# Reading a minibinder's interface with a CHAD domain

The target, a CHAD domain-containing protein from Serratia marcescens: MNEALLRLQQAQDSEALHDLRVCLRRIRSLLRPLRGCPGATRLDRAAAELGRLTAPLRDLEVLIVELARHRLDWQANVRQSEFQARYRQLLTHPQLIGFPSLLHAWPRRF

The starting minibinder, 82 residues long: MKKLYRRLARFVKRYNKRIDKQEKENPSKDIVFTDEEKKEYDELMKELLEALNEEDVLKIFSEFGDKDMKEVLKILKKLLKA

The predicted pose of the binder on its target:
């Protein structure tokens, strides 16, 4: 595996994770007063769960950047390995895999 | 009804503009309504729910949330193909 290519993929995945969380939080903000509506509740709950699934990865990413900024490269490298393992697990999670289908059906199924 | 929809559209535009600026300047800051935005949005949604049934309100919400929902789909497709 080319290490430069791996680092580029990791940076793109990190940016995507951040952007995903931003979009989810904007969606949830607009859903808040509609929580009594079953369709809105289902989307809000699914977005909240996806937010909870991605939060540890985002926290770990922030830590890695701070460690690298302070020249603690060994510690950053250890956490980078942990990030990749958790990221792989996230990509197999049913709630992440199923979210596109929920959005495609929403709100017409509810 | 047309006035209420226009008020909601203006609110969403202002909110999204504030969040876009916040993300440029301080991307670590939480994405939440200000107290003023929360009051305004709650009043708009209360008025909307009094005038329309829940199905029509959700339809309107899907119009204002469409860009973010499409972006989520784009991101998830990219992540799941890698």

The site is mostly helical. The binder's third helix lies along a hydrophobic stretch of the target that includes L20, I27, F99, L103 and W106. Its first two helices and their connecting loop meet the target from H18 to L34, including the charged R26.

All structures and outcomes here are model predictions, and none has been measured. Each step makes substitutions in the incumbent, the best binder so far, and is judged against it.

## Helix 3 and the edges of the site

Does L58V/L76M bind more tightly or more loosely than the starting design? Far more loosely, the prediction says. The binder's L58 rests on target A40, W106 and P107, and its L76 on target L20, L96, F99 and P100. The variant cannot be placed reliably, so there are no new contacts to read. Shortening one leucine and making the other more flexible may loosen both ends of helix 3.

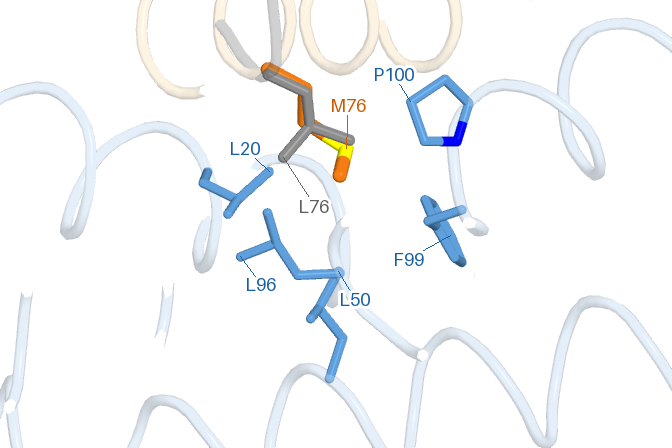
L76M beside target L20, L96, F99 and P100, with the old side chain gray, the new one orange and target residues blue. Only one of the repeated predictions is pictured each time, with dashes for its possible hydrogen bonds; the text counts only contacts that most of the models share.

Does Y15F/L79I damage the interface? Yes, predicted binding suffers. In helix 1, F15 still lies against target S29 but lacks the hydroxyl that hydrogen-bonds to it. Near the end of helix 3, I79 packs on target L91, which leucine only grazes. The lost hydrogen bond is a plausible cost, though the pair does not isolate it.

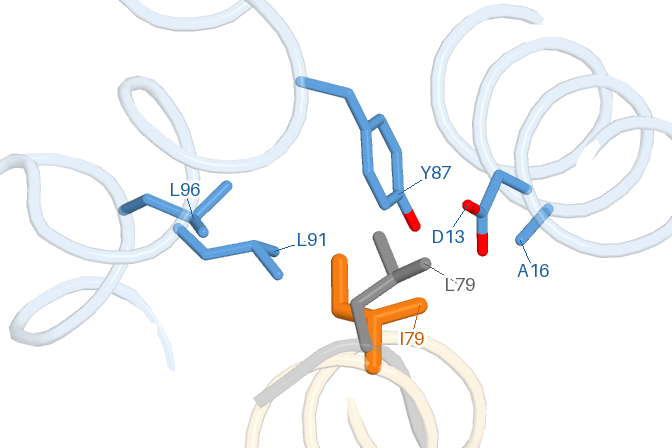
L79I with target A16, Y87 and L91.

Would you call D30N/L73E a stronger or a weaker binder? Stronger, as modelled. The binder's loop residue 30 gives up a faint contact with target R25. On helix 3, L73 packs on target P100, L103 and H104, whereas E73 only brushes them, and binder V72 gains target L24. Perhaps glutamate suits a partly exposed edge and lets the helix settle, but the contacts do not clearly explain the gain. Both substitutions carry forward.

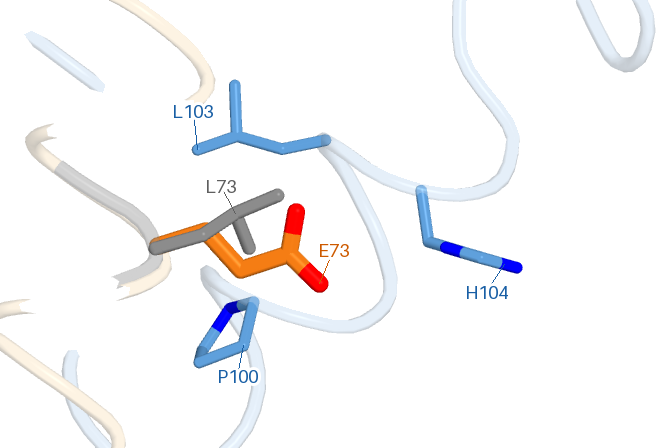
L73E with target P100, L103 and H104.

How would G65L/L79I change the interaction? It is predicted to strengthen it. Glycine 65, in the middle of helix 3, makes no lasting contact, while leucine reaches target I27, L30 and L31. It probably fills a hydrophobic gap, and it also favors a helix more than glycine does. I79 now packs on target Y87 and L91, and binder K38 no longer sits near the like-charged target R32. L79I has now appeared in a losing pair and a winning one, so its own effect is uncertain. This variant becomes the incumbent.

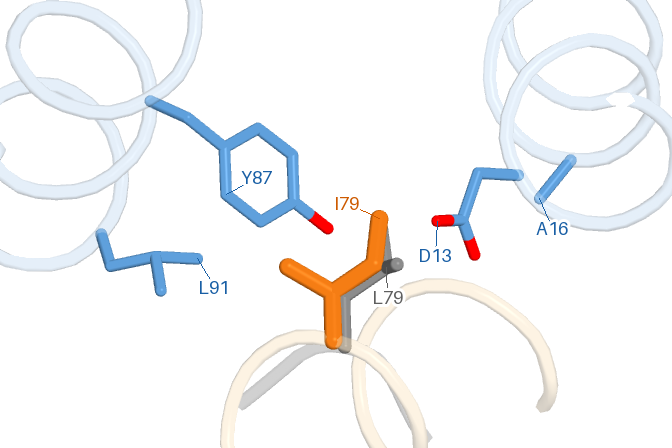
L79I with target D13, A16, Y87 and L91.

## The start of helix 3 and the supporting helices

A colleague thinks E54D/L58M binds more poorly than the incumbent; is that so? No, predicted binding is comparable. The shorter D54 keeps target C37 but loses P38 and a hydrogen bond to the G39 backbone. M58 loses target A40 yet retains G39, W106, P107 and the backbone hydrogen bond to W106. A long hydrophobic side chain seems able to stand in for leucine here. The incumbent stays.

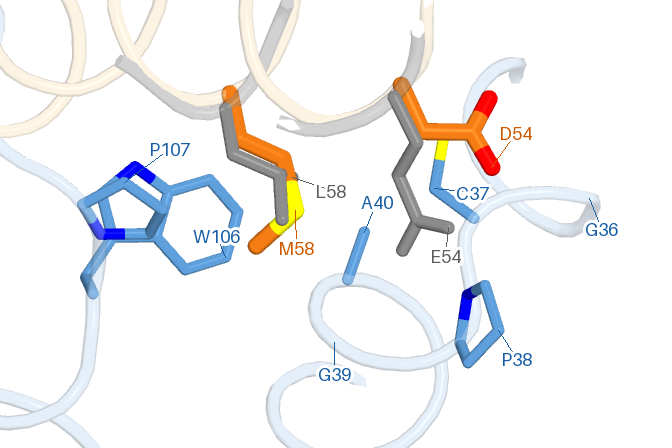
L58M and E54D with target C37, P38, G39, W106 and P107.

Does I19L/L49A hold the target more tightly or more loosely? More loosely, by the prediction. In helix 1, L19 leans on target R26 just as isoleucine does. In helix 2, alanine drops L49's glancing contact with target C37. These small changes explain little, but binder L58 also loses its hydrogen bond to target W106, and binder K59 leaves P107. Trimming L49 may remove support for helix 3.

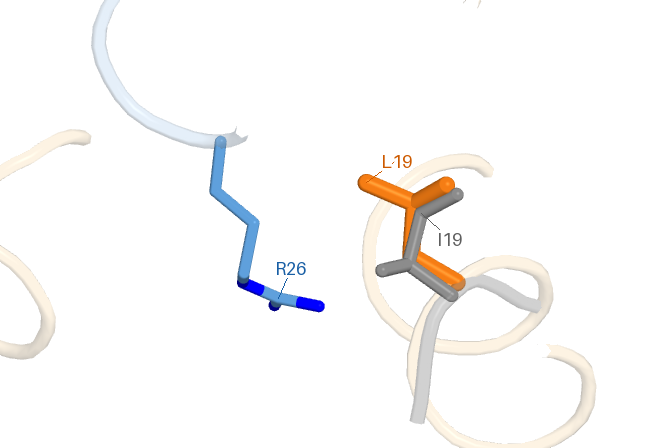
I19L with target R26.

Does E54I/K59E harm the interface? Yes, and the predicted harm is large. I54 keeps only target C37, losing P38 and the G39 hydrogen bond. K59 lies along target P107, R108 and R109, while E59 scarcely reaches the first two. Glutamate might seem a natural partner for arginines, but lysine's longer hydrocarbon stem may matter more. D54 gave up the same contacts without a net penalty, which casts suspicion on K59E, although isoleucine could bring its own problems.

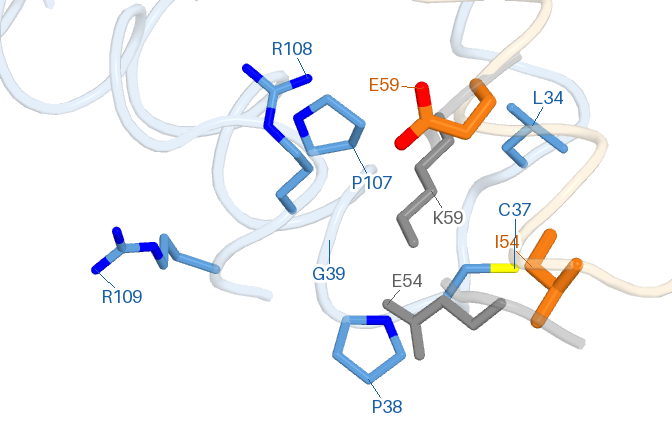
E54I and K59E with target C37, P38, G39, P107, R108 and R109.

## The far half of helix 3

Is E23L/L80I stronger or weaker? Neither, in the prediction. In helix 1, L23 keeps target V22 but cannot make glutamate's hydrogen bond to H18. At the tip of helix 3, I80 keeps target L96 and loses L91 and I97. These outlying contacts appear to have some slack, and the incumbent is retained.

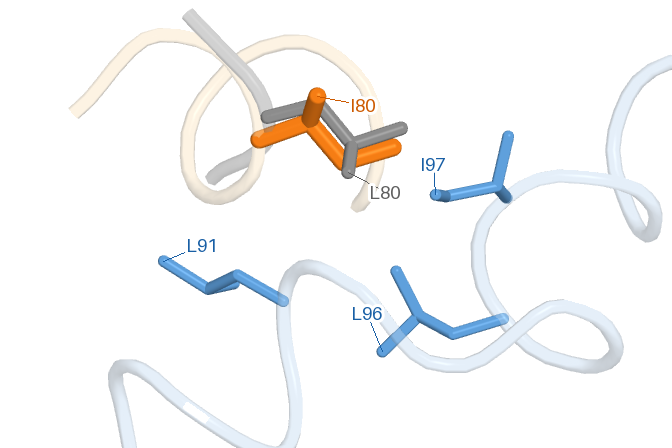
L80I with target L91, L96 and I97.

What would M69L/V72N do to the interaction? It is expected to weaken it severely. The binder's M69 packs on target L103 and W106, and its V72 nestles among target L20, C23, L24, F99 and L103. No dependable arrangement emerges for the variant. Burying asparagine's polar amide in that oily pocket would probably be costly, though M69L may contribute.

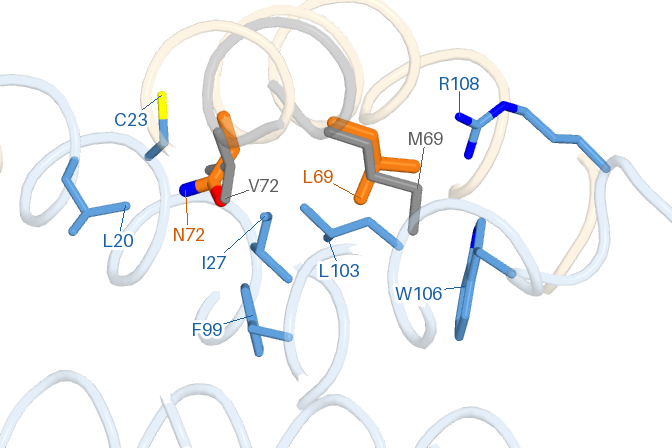
V72N and M69L with target L20, C23, F99, L103 and W106.

Is it true that N16L/V72T binds more poorly? Yes, much more poorly, as computed. In helix 1, residue 16 only skims target R26 before the change, and R26 and L30 after it. T72 retains target F99 and L103 but loses L20, C23 and L24. Threonine has nearly valine's shape with a hydroxyl replacing a methyl, so polarity is again a likely culprit.

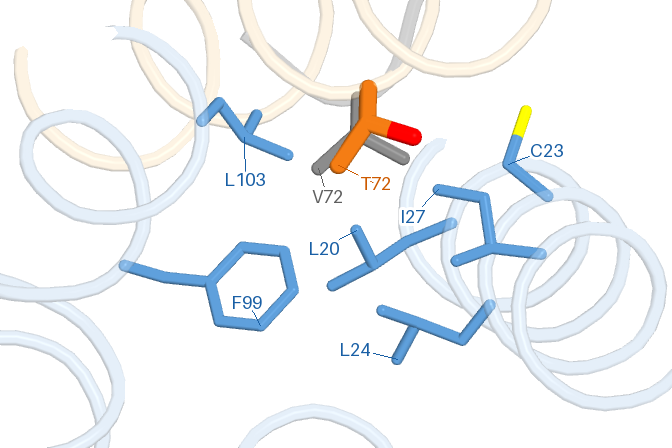
V72T with target L20, C23, L24, F99 and L103.

Is V72F/L76Q the tighter or the looser binder? Much looser, according to the model. F72 reaches target L50 and P100 while giving up L103. Q76 hydrogen-bonds to the backbone of target L96 and keeps P100, but stops packing on L20, L96 and F99. The ring may crowd a pocket sized for valine, and a hydrogen bond may be poor repayment for lost hydrophobic burial.

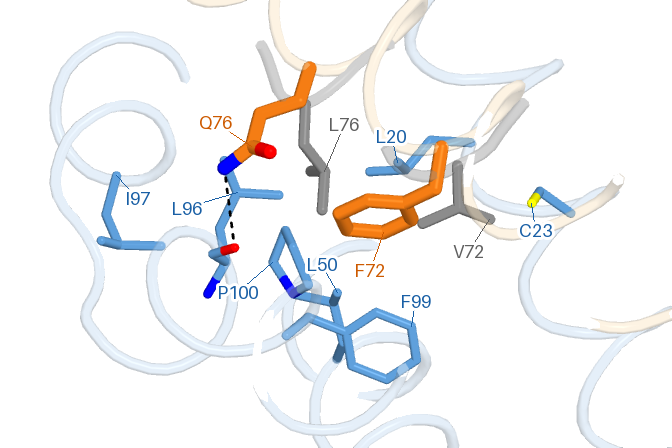
V72F and L76Q with target L20, C23, L50, L96, F99 and P100.

## The target's C-terminal loop and the middle of the site

Does I60E/E63D hurt the interface? Yes, predicted binding falls sharply. On helix 3, I60 lightly touches target R109 and E63 forms a salt bridge with it, but neither replacement keeps a steady contact. Aspartate has the same charge as glutamate and is one carbon shorter, so it may simply fall short. I60E could also disturb the binder's own packing.

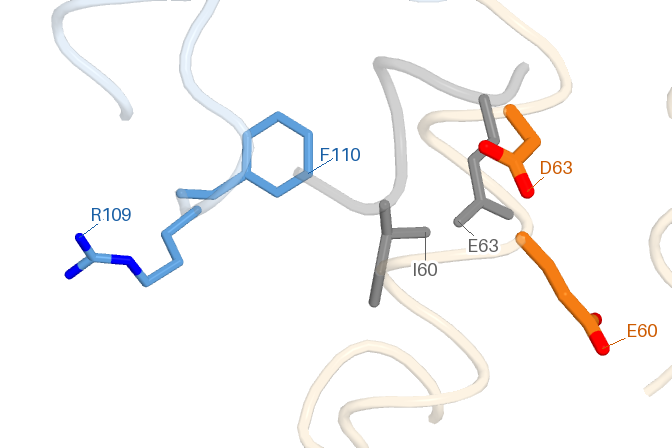
E63D and I60E with target R109 and F110.

Would S62K/D68K make a stronger or a weaker binder? A far weaker one, in the model. S62 sits against target R108, whereas K62 packs on W106 and P107 and hydrogen-bonds to the backbones of L103 and W106. Meanwhile, D68's salt bridge with target R26 gives way to a lysine close to that positive charge, and the binder shifts position. Repulsion plausibly outweighs the new bonds, though the larger residue at 62 may also force the move.

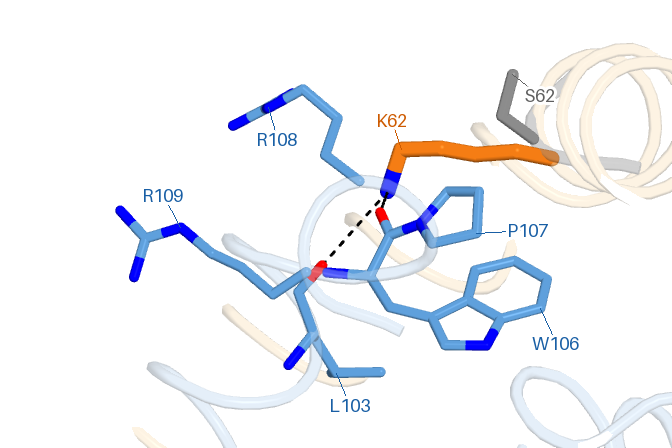
S62K with target L103, W106, P107 and R108.

How does L58K/L80M alter the interaction? The prediction is a large weakening. K58 abandons target G39, A40, W106 and P107 for L34 and C37, while M80 keeps target L96 and I97 but loses L91. The binder sits differently, and its Y15 loses the hydrogen bond to target S29. Since methionine at 58 was tolerated and valine was part of a heavy loss, that position seems to need both reach and an uncharged side chain.

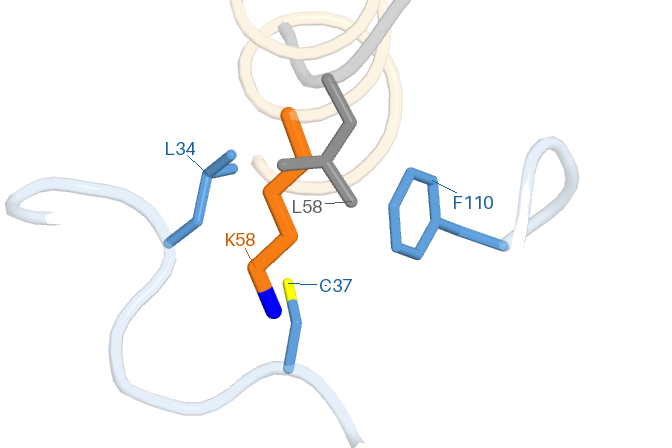
L58K with target L34, C37 and F110, the old binder laid onto the new pose.

Is a colleague justified in expecting M69W/I75S to bind more poorly? Yes, the computed drop is steep. W69 leaves target W106 and, with the binder displaced, meets L20, L96, F99, P100 and L103, much of the surface that binder L76 covers in the incumbent. S75 keeps target A16 but loses D19 and L20, and binder D20 loses its salt bridge to target R26. The bulky ring may push the helix out of register while serine weakens its hold.

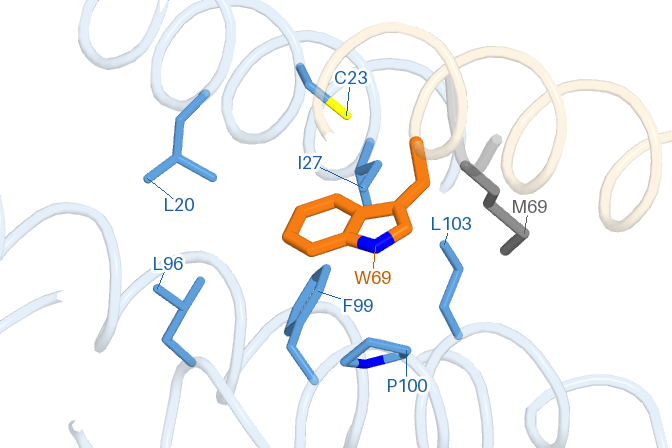
M69W with target L20, L96, F99, P100 and L103.

Does L65M/E71W bind more tightly or more loosely? More loosely, the model predicts. M65 keeps target I27 and L31 and trades L30 for W106. W71 removes the like-charge pairing of E71 with target D19, but hardly touches C23, where glutamate packs. Relieving that repulsion is apparently not enough, and the contacts do not settle which substitution is responsible.

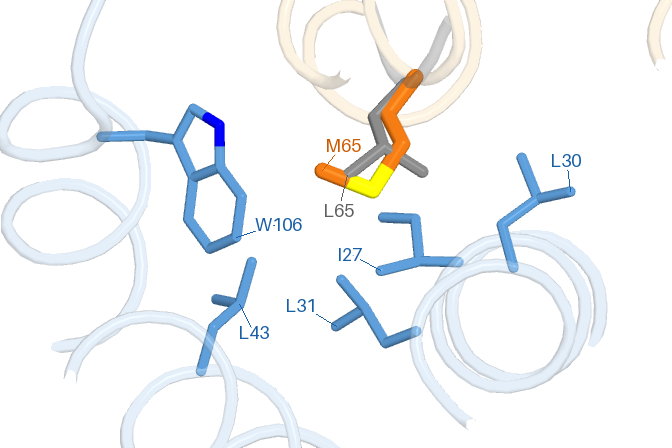
L65M with target I27, L30, L31 and W106.

## What this target wants

The best design is the incumbent from the fourth step. It carries D30N/G65L/L73E/L79I and is predicted to bind far better than the start, with a confidently modelled interface.

Its sequence: MKKLYRRLARFVKRYNKRIDKQEKENPSKNIVFTDEEKKEYDELMKELLEALNEEDVLKIFSEFLDKDMKEVEKILKKILKA

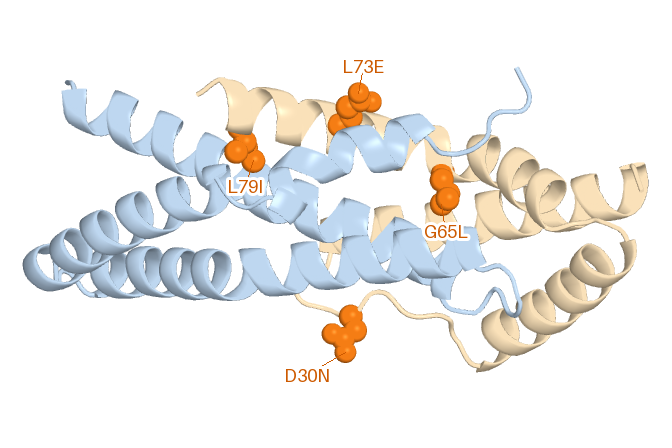
The final complex, with the target pale blue, the binder pale orange and side chains that differ from the start as orange spheres.

Because the substitutions come in pairs, lessons about single positions are inferences. The predictions favor a hydrophobic stripe along the binder's third helix: leucine or methionine at 58, leucine at 65, methionine at 69, a small nonpolar valine at 72, isoleucine at 75 and leucine at 76. Glutamate is acceptable beside that stripe at 73, and binder positions 23 and 80 appear more forgiving.

Around the stripe, they favor keeping binder D20 and D68 against target R26, binder E63 reaching target R109, binder K59 along the target's C-terminal loop, and the hydroxyl of binder Y15 on target S29. They disfavor polar or charged residues in the stripe, large rings at 69 or 72, and a positive charge facing target R26, even when the variant gains new contacts.